# Designing a nanobody against a DUF2750 protein

The target is a DUF2750 domain-containing protein from Succinivibrionaceae.

Target sequence: MYELTDKEHDAVLQLNDEYREAHFKQKAQSQQGLYILLGEEGPFMLSDLEEDENQEKSTVLPVWCHEKYAQDYAEMNNLSDVKPQFITAKAWNEYWVKALEEAKVLLGFMPFNDSFNVGDTRSLIINCNNN

Starting nanobody, numbered sequentially along its chain: QVQLQESGGGLVQAGGSLRLSCAASGSGGNFFSIGWYRQAPGKLRELVAAIIGRDNKKYADSVKGRFTISRDNAKNTVYLQMNSLKAEDTAVYYCNAVELTSEFMKRYWGQGTQVTVSS

Folding the sequences together gives this model.
Amino acid sequence: MYELTDKEHDAVLQLNDEYREAHFKQKAQSQQGLYILLGEEGPFMLSDLEEDENQEKSTVLPVWCHEKYAQDYAEMNNLSDVKPQFITAKAWNEYWVKALEEAKVLLGFMPFNDSFNVGDTRSLIINCNNN
Amino acid sequence: QVQLQESGGGLVQAGGSLRLSCAASGSGGNFFSIGWYRQAPGKLRELVAAIIGRDNKKYADSVKGRFTISRDNAKNTVYLQMNSLKAEDTAVYYCNAVELTSEFMKRYWGQGTQVTVSS
Repeated sequence: MYELTDKEHDAVLQLNDEYREAHFKQKAQSQQGLYILLGEEGPFMLSDLEEDENQEKSTVLPVWCHEKYAQDYAEMNNLSDVKPQFITAKAWNEYWVKALEEAKVLLGFMPFNDSFNVGDTRSLIINCNNN
Repeated sequence: QVQLQESGGGLVQAGGSLRLSCAASGSGGNFFSIGWYRQAPGKLRELVAAIIGRDNKKYADSVKGRFTISRDNAKNTVYLQMNSLKAEDTAVYYCNAVELTSEFMKRYWGQGTQVTVSS
């Protein structure tokens, strides 16, 4: 986990989807973890906005590199029953990746203003520093 | 520790309907997923329907439009409404839940309930 200045916060939110995704991946690697929104009924997830009629809507787990971005998202979307939850790189690699792949859940990187890049779990690799 | 109890299976004629219930007891329901699998004799267990996270629903292609999964959080119970049943729906139906946190993952299975669809 790292300190987030107001200047960095504002600058990151001006990035396009590709640069926000890249920023997220860099921070997740360096801090050895990521944030989700978690409530009593489980993780908050989205449906992908775009699908053709031959495919199911994708289920998307939004992820953030700092609790402030996740909390901003929850407030802007009136999600009062969820809180930012840090997931360590260890728990992510050992448990979350497998569960997400089995459930066919995609990742949504740093959603802002209803815009974000989507990737599968293989598009996010967090190498553990201590092994 | 979570315990899952299925009910509602039985014998029904093709074209008929059944409603399965899965009551969850034990720990609080912070499930990554909860839903239904089925296994026919000599076949691999397959996903039927699941709720992922809060309310994202997924269905096997073979049951879309006929089966509906729902949850009653006040009763900690998940339902599978099965309409327009076919002979190929004959199987043991299992409730499954995945508890996933920052610290652990646990999988829970019910004992199963038999669904038999006759001509």

All structures and binding outcomes here are computed predictions, not measurements.

## Step 1

Problem: What do valine in place of Ile52 and leucine in place of Glu103 do to the binder's interaction with the target?

Solution: Nothing notable; the predicted interaction holds. In CDR2, the smaller valine still rests against target Met45 and Ala103. In CDR3, leucine, like glutamate, only grazes the target near Tyr95. The starting design remains the reference, the best so far.

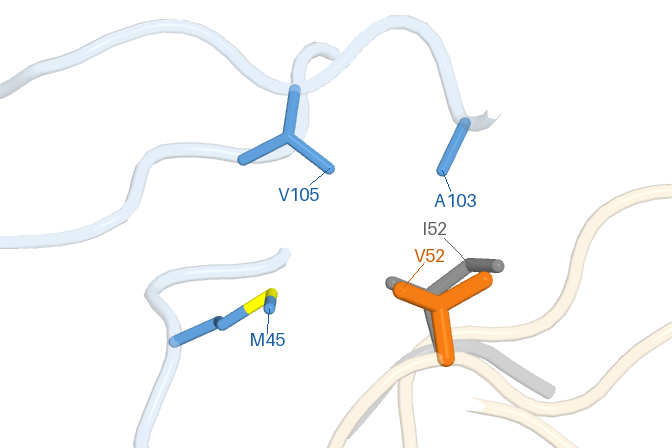
Valine (orange) in place of binder Ile52 (gray), with target Met45, Ala103 and Val105 (blue). Dashes in these pictures mark polar contacts in a single prediction; the text follows the consensus of the predictions, so the two can differ.

## Step 2

Problem: Does a binder with tyrosine in place of Phe32, valine in place of Phe104 and leucine in place of Arg107 outperform the reference?

Solution: No, it is predicted to bind far worse, with no reliable placement on the target. Phe32 of CDR1 normally sits among target Met45, Trp96, Ala99, Leu100 and Ala103, a hydrophobic patch that may resist a hydroxyl. The CDR3 substitutions could also contribute.

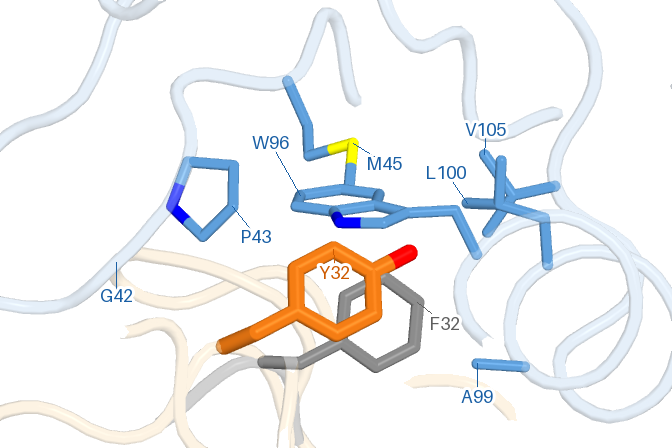
Tyrosine in place of binder Phe32, with target Met45, Trp96, Ala99 and Leu100.

## Step 3

Problem: Are isoleucine in place of Leu100 and alanine in place of both Glu103 and Arg107 likely to make the binder stickier?

Solution: No, predicted binding is about unchanged. Binder Ile100 keeps target Trp96 and trades Tyr95 for Pro43. The backbone hydrogen bond to Trp96 passes from binder Thr101 to position 103. The salt bridge from Arg107 to target Glu102 disappears, so it may be dispensable.

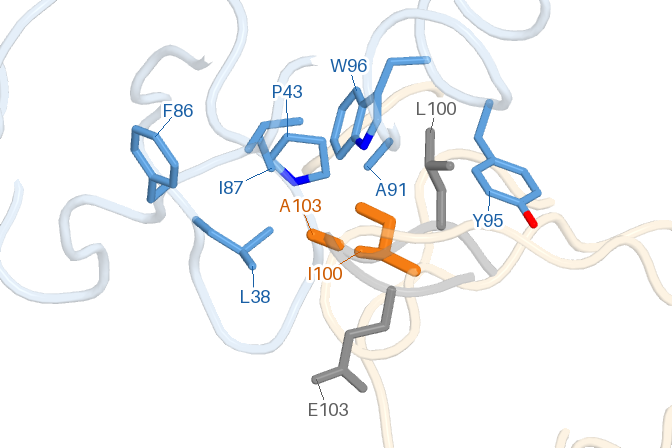
Isoleucine and alanine in place of binder Leu100 and Glu103, with target Pro43, Tyr95 and Trp96.

## Step 4

Problem: Are leucine in place of binder Phe32 and serine in place of Thr101 likely to strengthen binding?

Solution: No, they are predicted to weaken it. Leucine keeps target Ala99 and Leu100 but loses Met45, Trp96 and Ala103, suggesting that it cannot span the patch as the ring does. Binder Ser101 also lacks threonine's backbone hydrogen bond to target Trp96, so either substitution could be responsible.

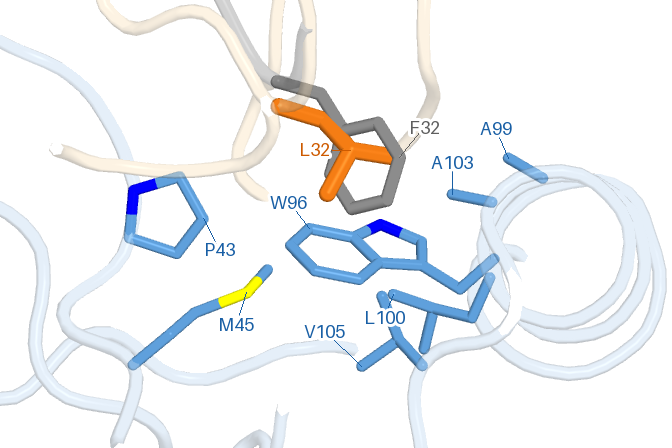
Leucine in place of binder Phe32, with target Met45, Trp96, Ala99, Leu100 and Ala103.

## Step 5

Problem: What do tyrosine in place of both Lys58 and Leu100, and histidine in place of Glu103, do to the binder's interaction?

Solution: They greatly loosen the predicted interaction, leaving no trustworthy model of the complex. In the reference, binder Lys58 hydrogen-bonds to the backbone of target Lys104, and binder Leu100 lies against target Tyr95 and Trp96. Tyrosine may fit poorly at either site.

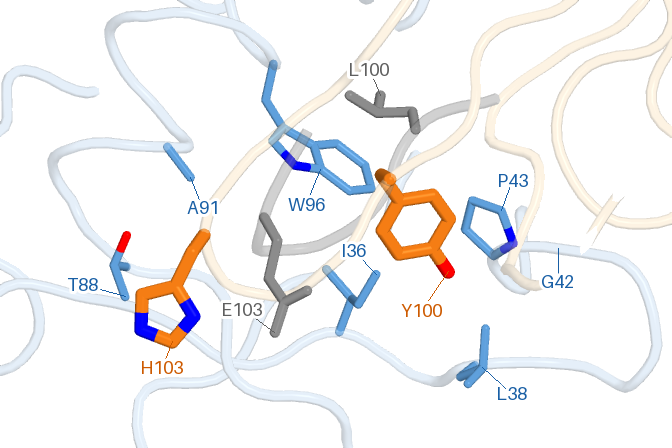
Tyrosine and histidine in place of binder Leu100 and Glu103, with target Leu38, Thr88 and Trp96.

## Step 6

Problem: Does a binder with leucine in place of Gly53, tyrosine in place of Glu103 and leucine in place of Met105 outperform the reference?

Solution: No, its predicted binding is far poorer, and its position is uncertain. Gly53 of CDR2 skims target loop residues Glu41, Pro43 and Met45, where a side chain might cause crowding. Binder Met105 normally meets target Tyr95 and Ala99. No single cause can be assigned.

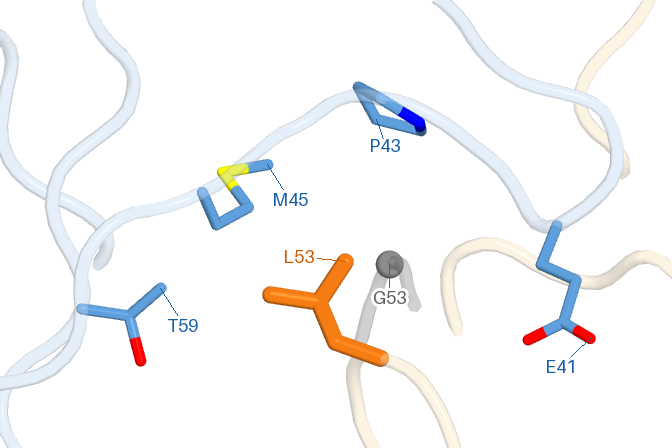
Leucine in place of binder Gly53, with target Glu41, Pro43 and Met45.

## Step 7

Problem: Are serine in place of Arg54 and phenylalanine in place of Tyr59 likely to make the binder stickier?

Solution: No, binding is expected to stay similar. Position 54 of CDR2 gives up contact with target Glu41 and Phe44 and a salt bridge to Asp81. A new hydrogen bond between its backbone and that of target Pro43 may compensate. Neither residue at binder position 59 consistently touches the target.

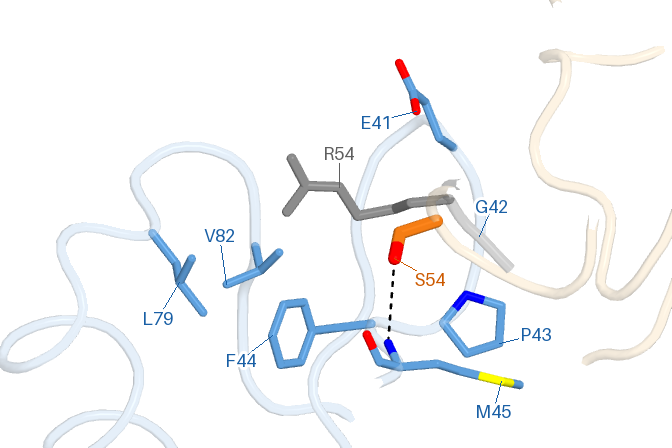
Serine in place of binder Arg54, with target Glu41, Pro43 and Phe44.

## Step 8

Problem: Are isoleucine in place of binder Phe32 and valine in place of Ser102 likely to strengthen binding?

Solution: No, predicted binding is much weaker, and no dependable complex emerges. Branched isoleucine may cover the hydrophobic patch less well than a flat ring. Valine might also crowd the target near Gln85 and Ile87, which serine only brushes.

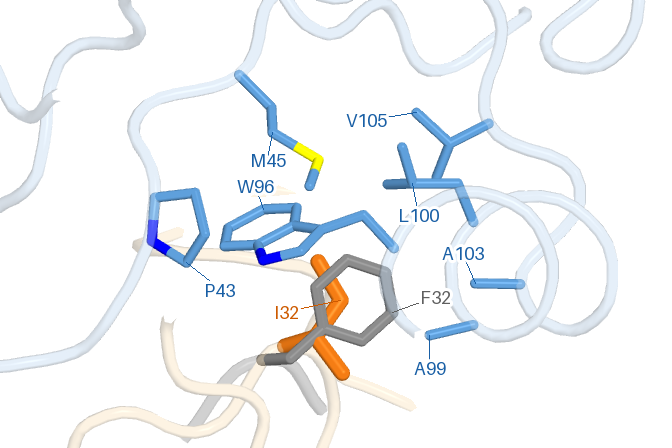
Isoleucine in place of binder Phe32, with target Met45, Trp96 and Leu100.

## Step 9

Problem: What do tryptophan in place of Leu100 and isoleucine in place of Arg107 do to the binder's interaction?

Solution: They sharply loosen the modelled interaction, and the binder finds no convincing position. Losing the salt bridge to target Glu102 is tolerated in step 3, so suspicion falls on the bulky ring at binder position 100, beside target Trp96.

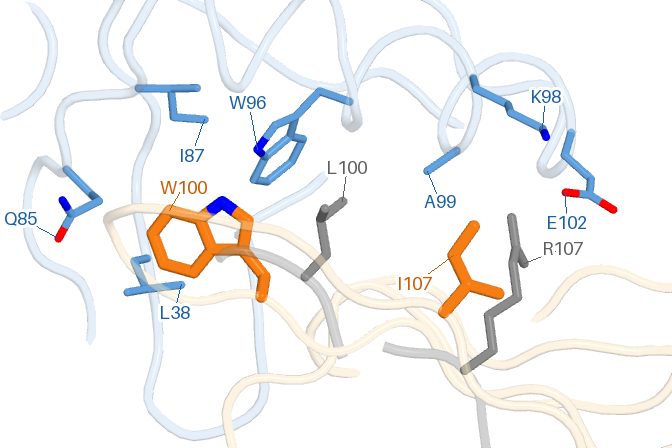
Tryptophan and isoleucine in place of binder Leu100 and Arg107, with target Leu38, Trp96 and Glu102.

## Step 10

Problem: Does a binder with arginine in place of Gly29 and tyrosine in place of Gly53 outperform the reference?

Solution: No, it is predicted to underperform. Arg29 of CDR1 finds no lasting partner, while Tyr53 lies along the target loop from Gly42 to Met45. Meanwhile, binder Phe32 loses target Trp96, binder Arg54 loses target Phe44, and framework Asn73 loses its hydrogen bond to target Glu41. The added bulk may displace more useful contacts than it creates.

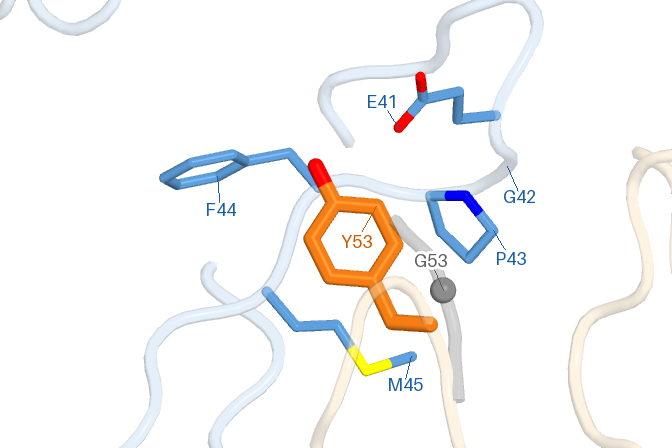
Tyrosine in place of binder Gly53, with target Gly42, Pro43, Phe44 and Met45.

## Step 11

Problem: Are lysine in place of Gly53, phenylalanine in place of Leu100 and methionine in place of Arg107 likely to make the binder stickier?

Solution: No, it is predicted to be far less sticky, and the complex is too uncertain to show contacts. A side chain at binder position 53 and an aromatic ring at 100 each accompany earlier setbacks, so crowding is plausible.

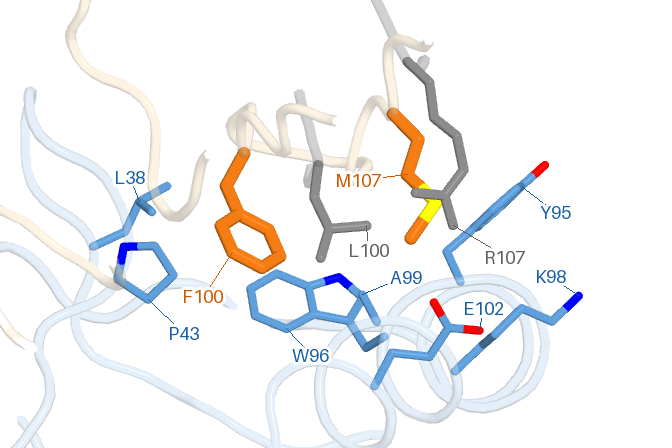
Phenylalanine and methionine in place of binder Leu100 and Arg107, with target Tyr95, Trp96 and Glu102.

## Step 12

Problem: Are aspartate in place of binder Asn30 and lysine in place of Arg54 likely to strengthen binding?

Solution: No, they are expected to weaken it. Lysine keeps the salt bridge to target Asp81 but loses Phe44, a contact also lost without penalty in step 7. Aspartate puts a negative charge in CDR1 near target Glu40, so repulsion may contribute.

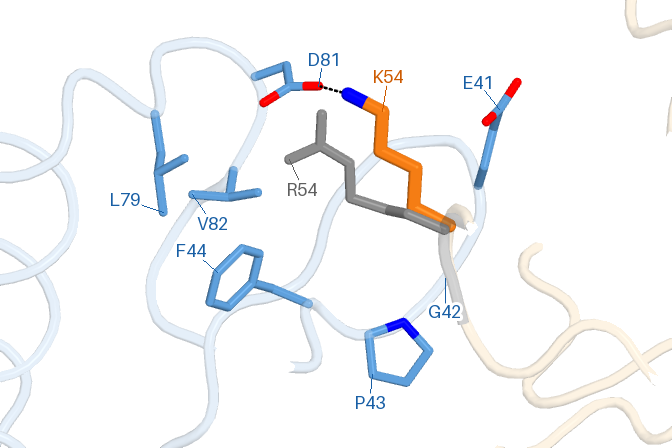
Lysine in place of binder Arg54, with target Glu41, Phe44 and Asp81.

## Step 13

Problem: What do glycine in place of Ser102 and leucine in place of Met105 do to the binder's interaction?

Solution: They greatly tighten the predicted interaction, and both enter the reference. Leucine lies against target helix residues Tyr95 and Trp96, whereas methionine meets Tyr95 and Ala99. Glycine hardly touches the target but may let CDR3 settle differently. Binder Asn30 gains a hydrogen bond to the backbone of target Gly39, and binder Arg54 gains target Gly42 and Pro43, although binder Thr101 loses its bond to Trp96. The credit belongs to the pair.

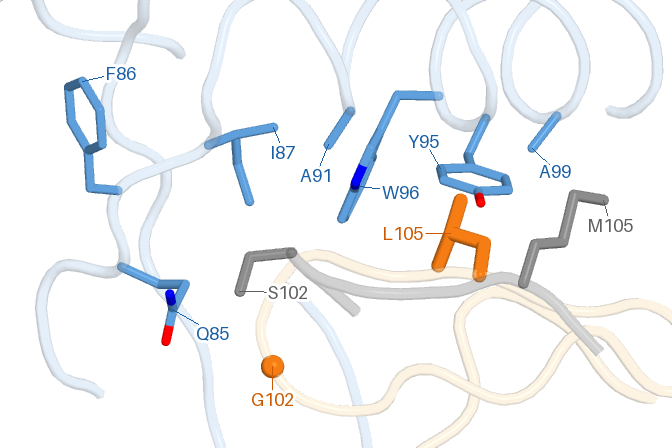
Leucine and glycine in place of binder Met105 and Ser102, with target Gln85, Tyr95 and Trp96.

## Step 14

Problem: Does a binder with threonine in place of Lys57 and aspartate in place of Glu103 outperform the new reference?

Solution: Yes, it is predicted to bind better, and both substitutions carry forward. After step 13, binder Glu103 contacts target Ile87 and Ala91, hydrogen-bonds to the side chain and backbone of Thr88, and bonds through its own backbone to Trp96. Aspartate keeps these interactions with a shorter, less flexible side chain. Lys57 of CDR2 skims target Glu56, while threonine makes no regular contact. The contacts alone do not explain the gain.

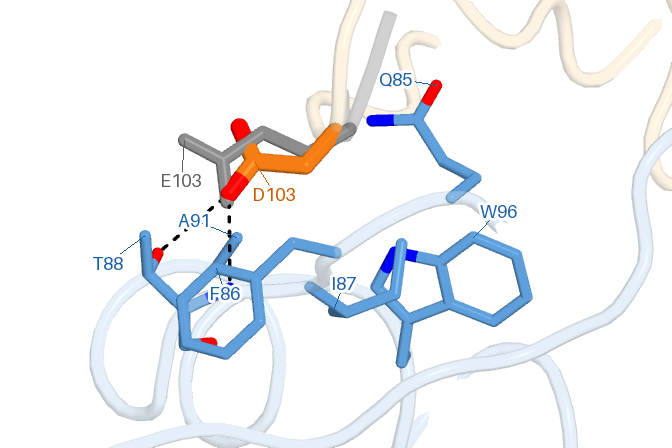
Aspartate in place of binder Glu103, with target Ile87, Thr88, Ala91 and Trp96.

## Step 15

Problem: Are valine in place of Ile52, lysine in place of Phe104 and glutamate in place of Arg107 likely to make the binder stickier?

Solution: Yes, it is predicted to be stickier, and all three join the reference. Valine retains target Met45 and Ala103, and lysine retains target Tyr95. Glutamate turns the salt bridge with target Glu102 into a pairing of like charges, which is normally unfavorable. These contacts leave the improvement unexplained.

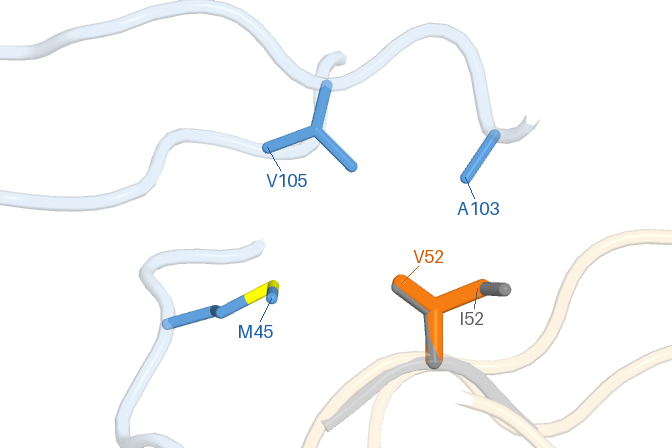
Valine in place of binder Ile52, with target Met45, Ala103 and Val105.

## Step 16

Problem: Are methionine in place of binder Asn30, histidine in place of Arg54 and lysine in place of Gly102 likely to strengthen binding?

Solution: No, the predicted effect is neutral. Methionine exchanges hydrogen bonds to the backbone of target Gly39 and Gly42 for packing along the same stretch. Histidine keeps the backbone bond to target Pro43 but loses arginine's packing and its salt bridge to Asp81. Lysine only brushes target Gln85. Gains and losses may cancel.

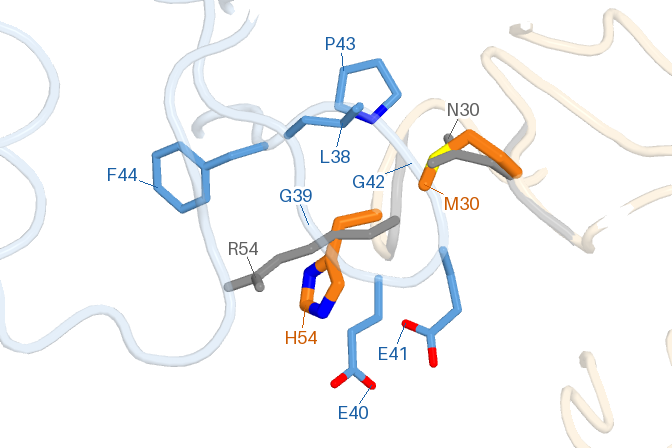
Histidine and methionine in place of binder Arg54 and Asn30, with target Leu38 through Phe44.

## Step 17

Problem: What do serine in place of Arg54 and alanine in place of Asp103 do to the binder's interaction?

Solution: They greatly loosen the predicted interaction. Serine loses the salt bridge to target Asp81 and the loop packing, while alanine loses the hydrogen bonds to target Thr88. Since steps 7 and 16 tolerate replacing Arg54, alanine is the likelier cause. It may be tolerated in step 3 because the starting design has no Thr88 bonds to lose.

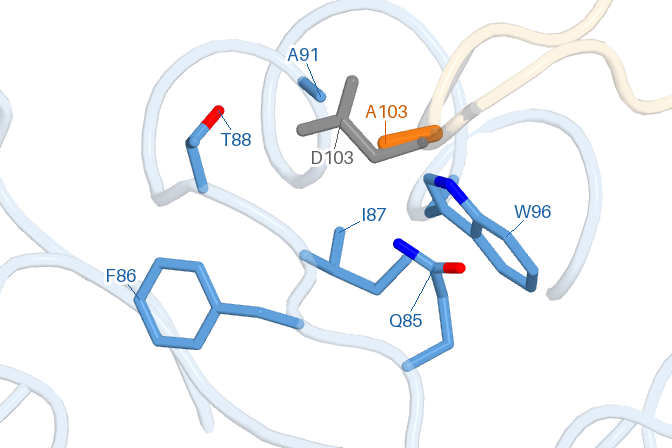
Alanine in place of binder Asp103, with target Ile87, Thr88, Ala91 and Trp96.

## Step 18

Problem: Does a binder with leucine in place of Phe32 and proline in place of Lys104 outperform the reference?

Solution: No, predicted binding is far weaker, with no credible bound arrangement. Leucine may underfill the hydrophobic patch, as step 4 suggests, and proline could distort CDR3 where lysine rests on target Tyr95.

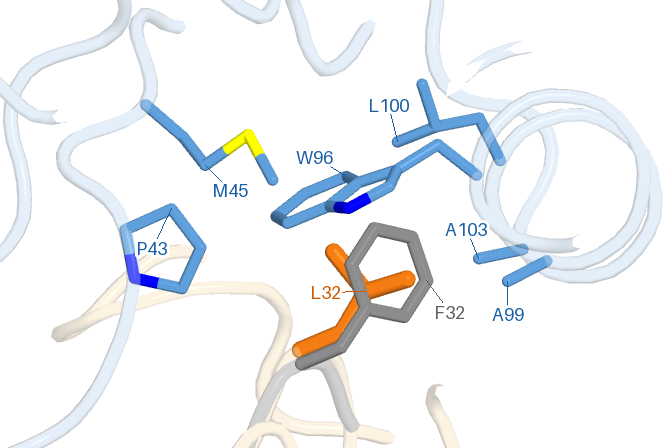
Leucine in place of binder Phe32, with target Met45, Trp96, Ala99 and Leu100.

## What this target wants

The best design comes from step 15 and is predicted to bind far better than the start, with a confidently modelled interface. Its new residues are Val52, Thr57, Gly102, Asp103, Lys104, Leu105 and Glu107.

Final sequence: QVQLQESGGGLVQAGGSLRLSCAASGSGGNFFSIGWYRQAPGKLRELVAAIVGRDNTKYADSVKGRFTISRDNAKNTVYLQMNSLKAEDTAVYYCNAVELTGDKLKEYWGQGTQVTVSS

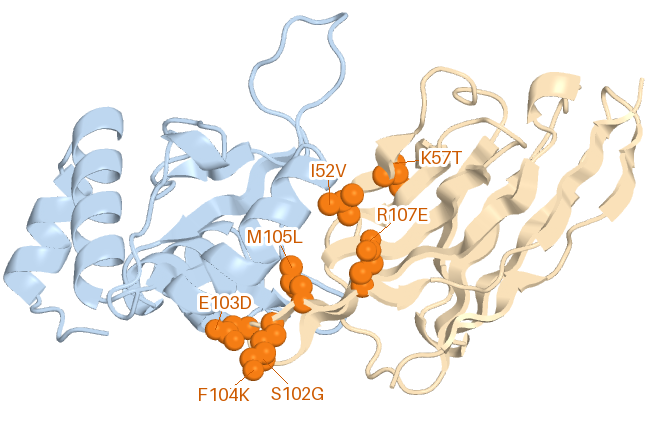
The final complex, with the target pale blue, the binder pale orange and side chains that differ from the start as orange spheres.

The predictions favor hydrophobic cover for target Met45 and the helical surface around Trp96. The binder supplies it with phenylalanine at 32, valine or isoleucine at 52, leucine or isoleucine at 100, and leucine at 105 together with glycine at 102.

Around this core, they favor aspartate at binder position 103 to accept hydrogen bonds from target Thr88. Binder Asn30 and Arg54 hold the target stretch from Gly39 to Phe44, though some replacements are tolerated. A salt bridge from binder position 107 appears unnecessary.

They disfavor designs that replace binder Phe32, put an aromatic ring at 100, add a large side chain at 53, or remove the bonds made by Asp103. Each of these changes comes alongside other substitutions, so their individual effects remain inferences.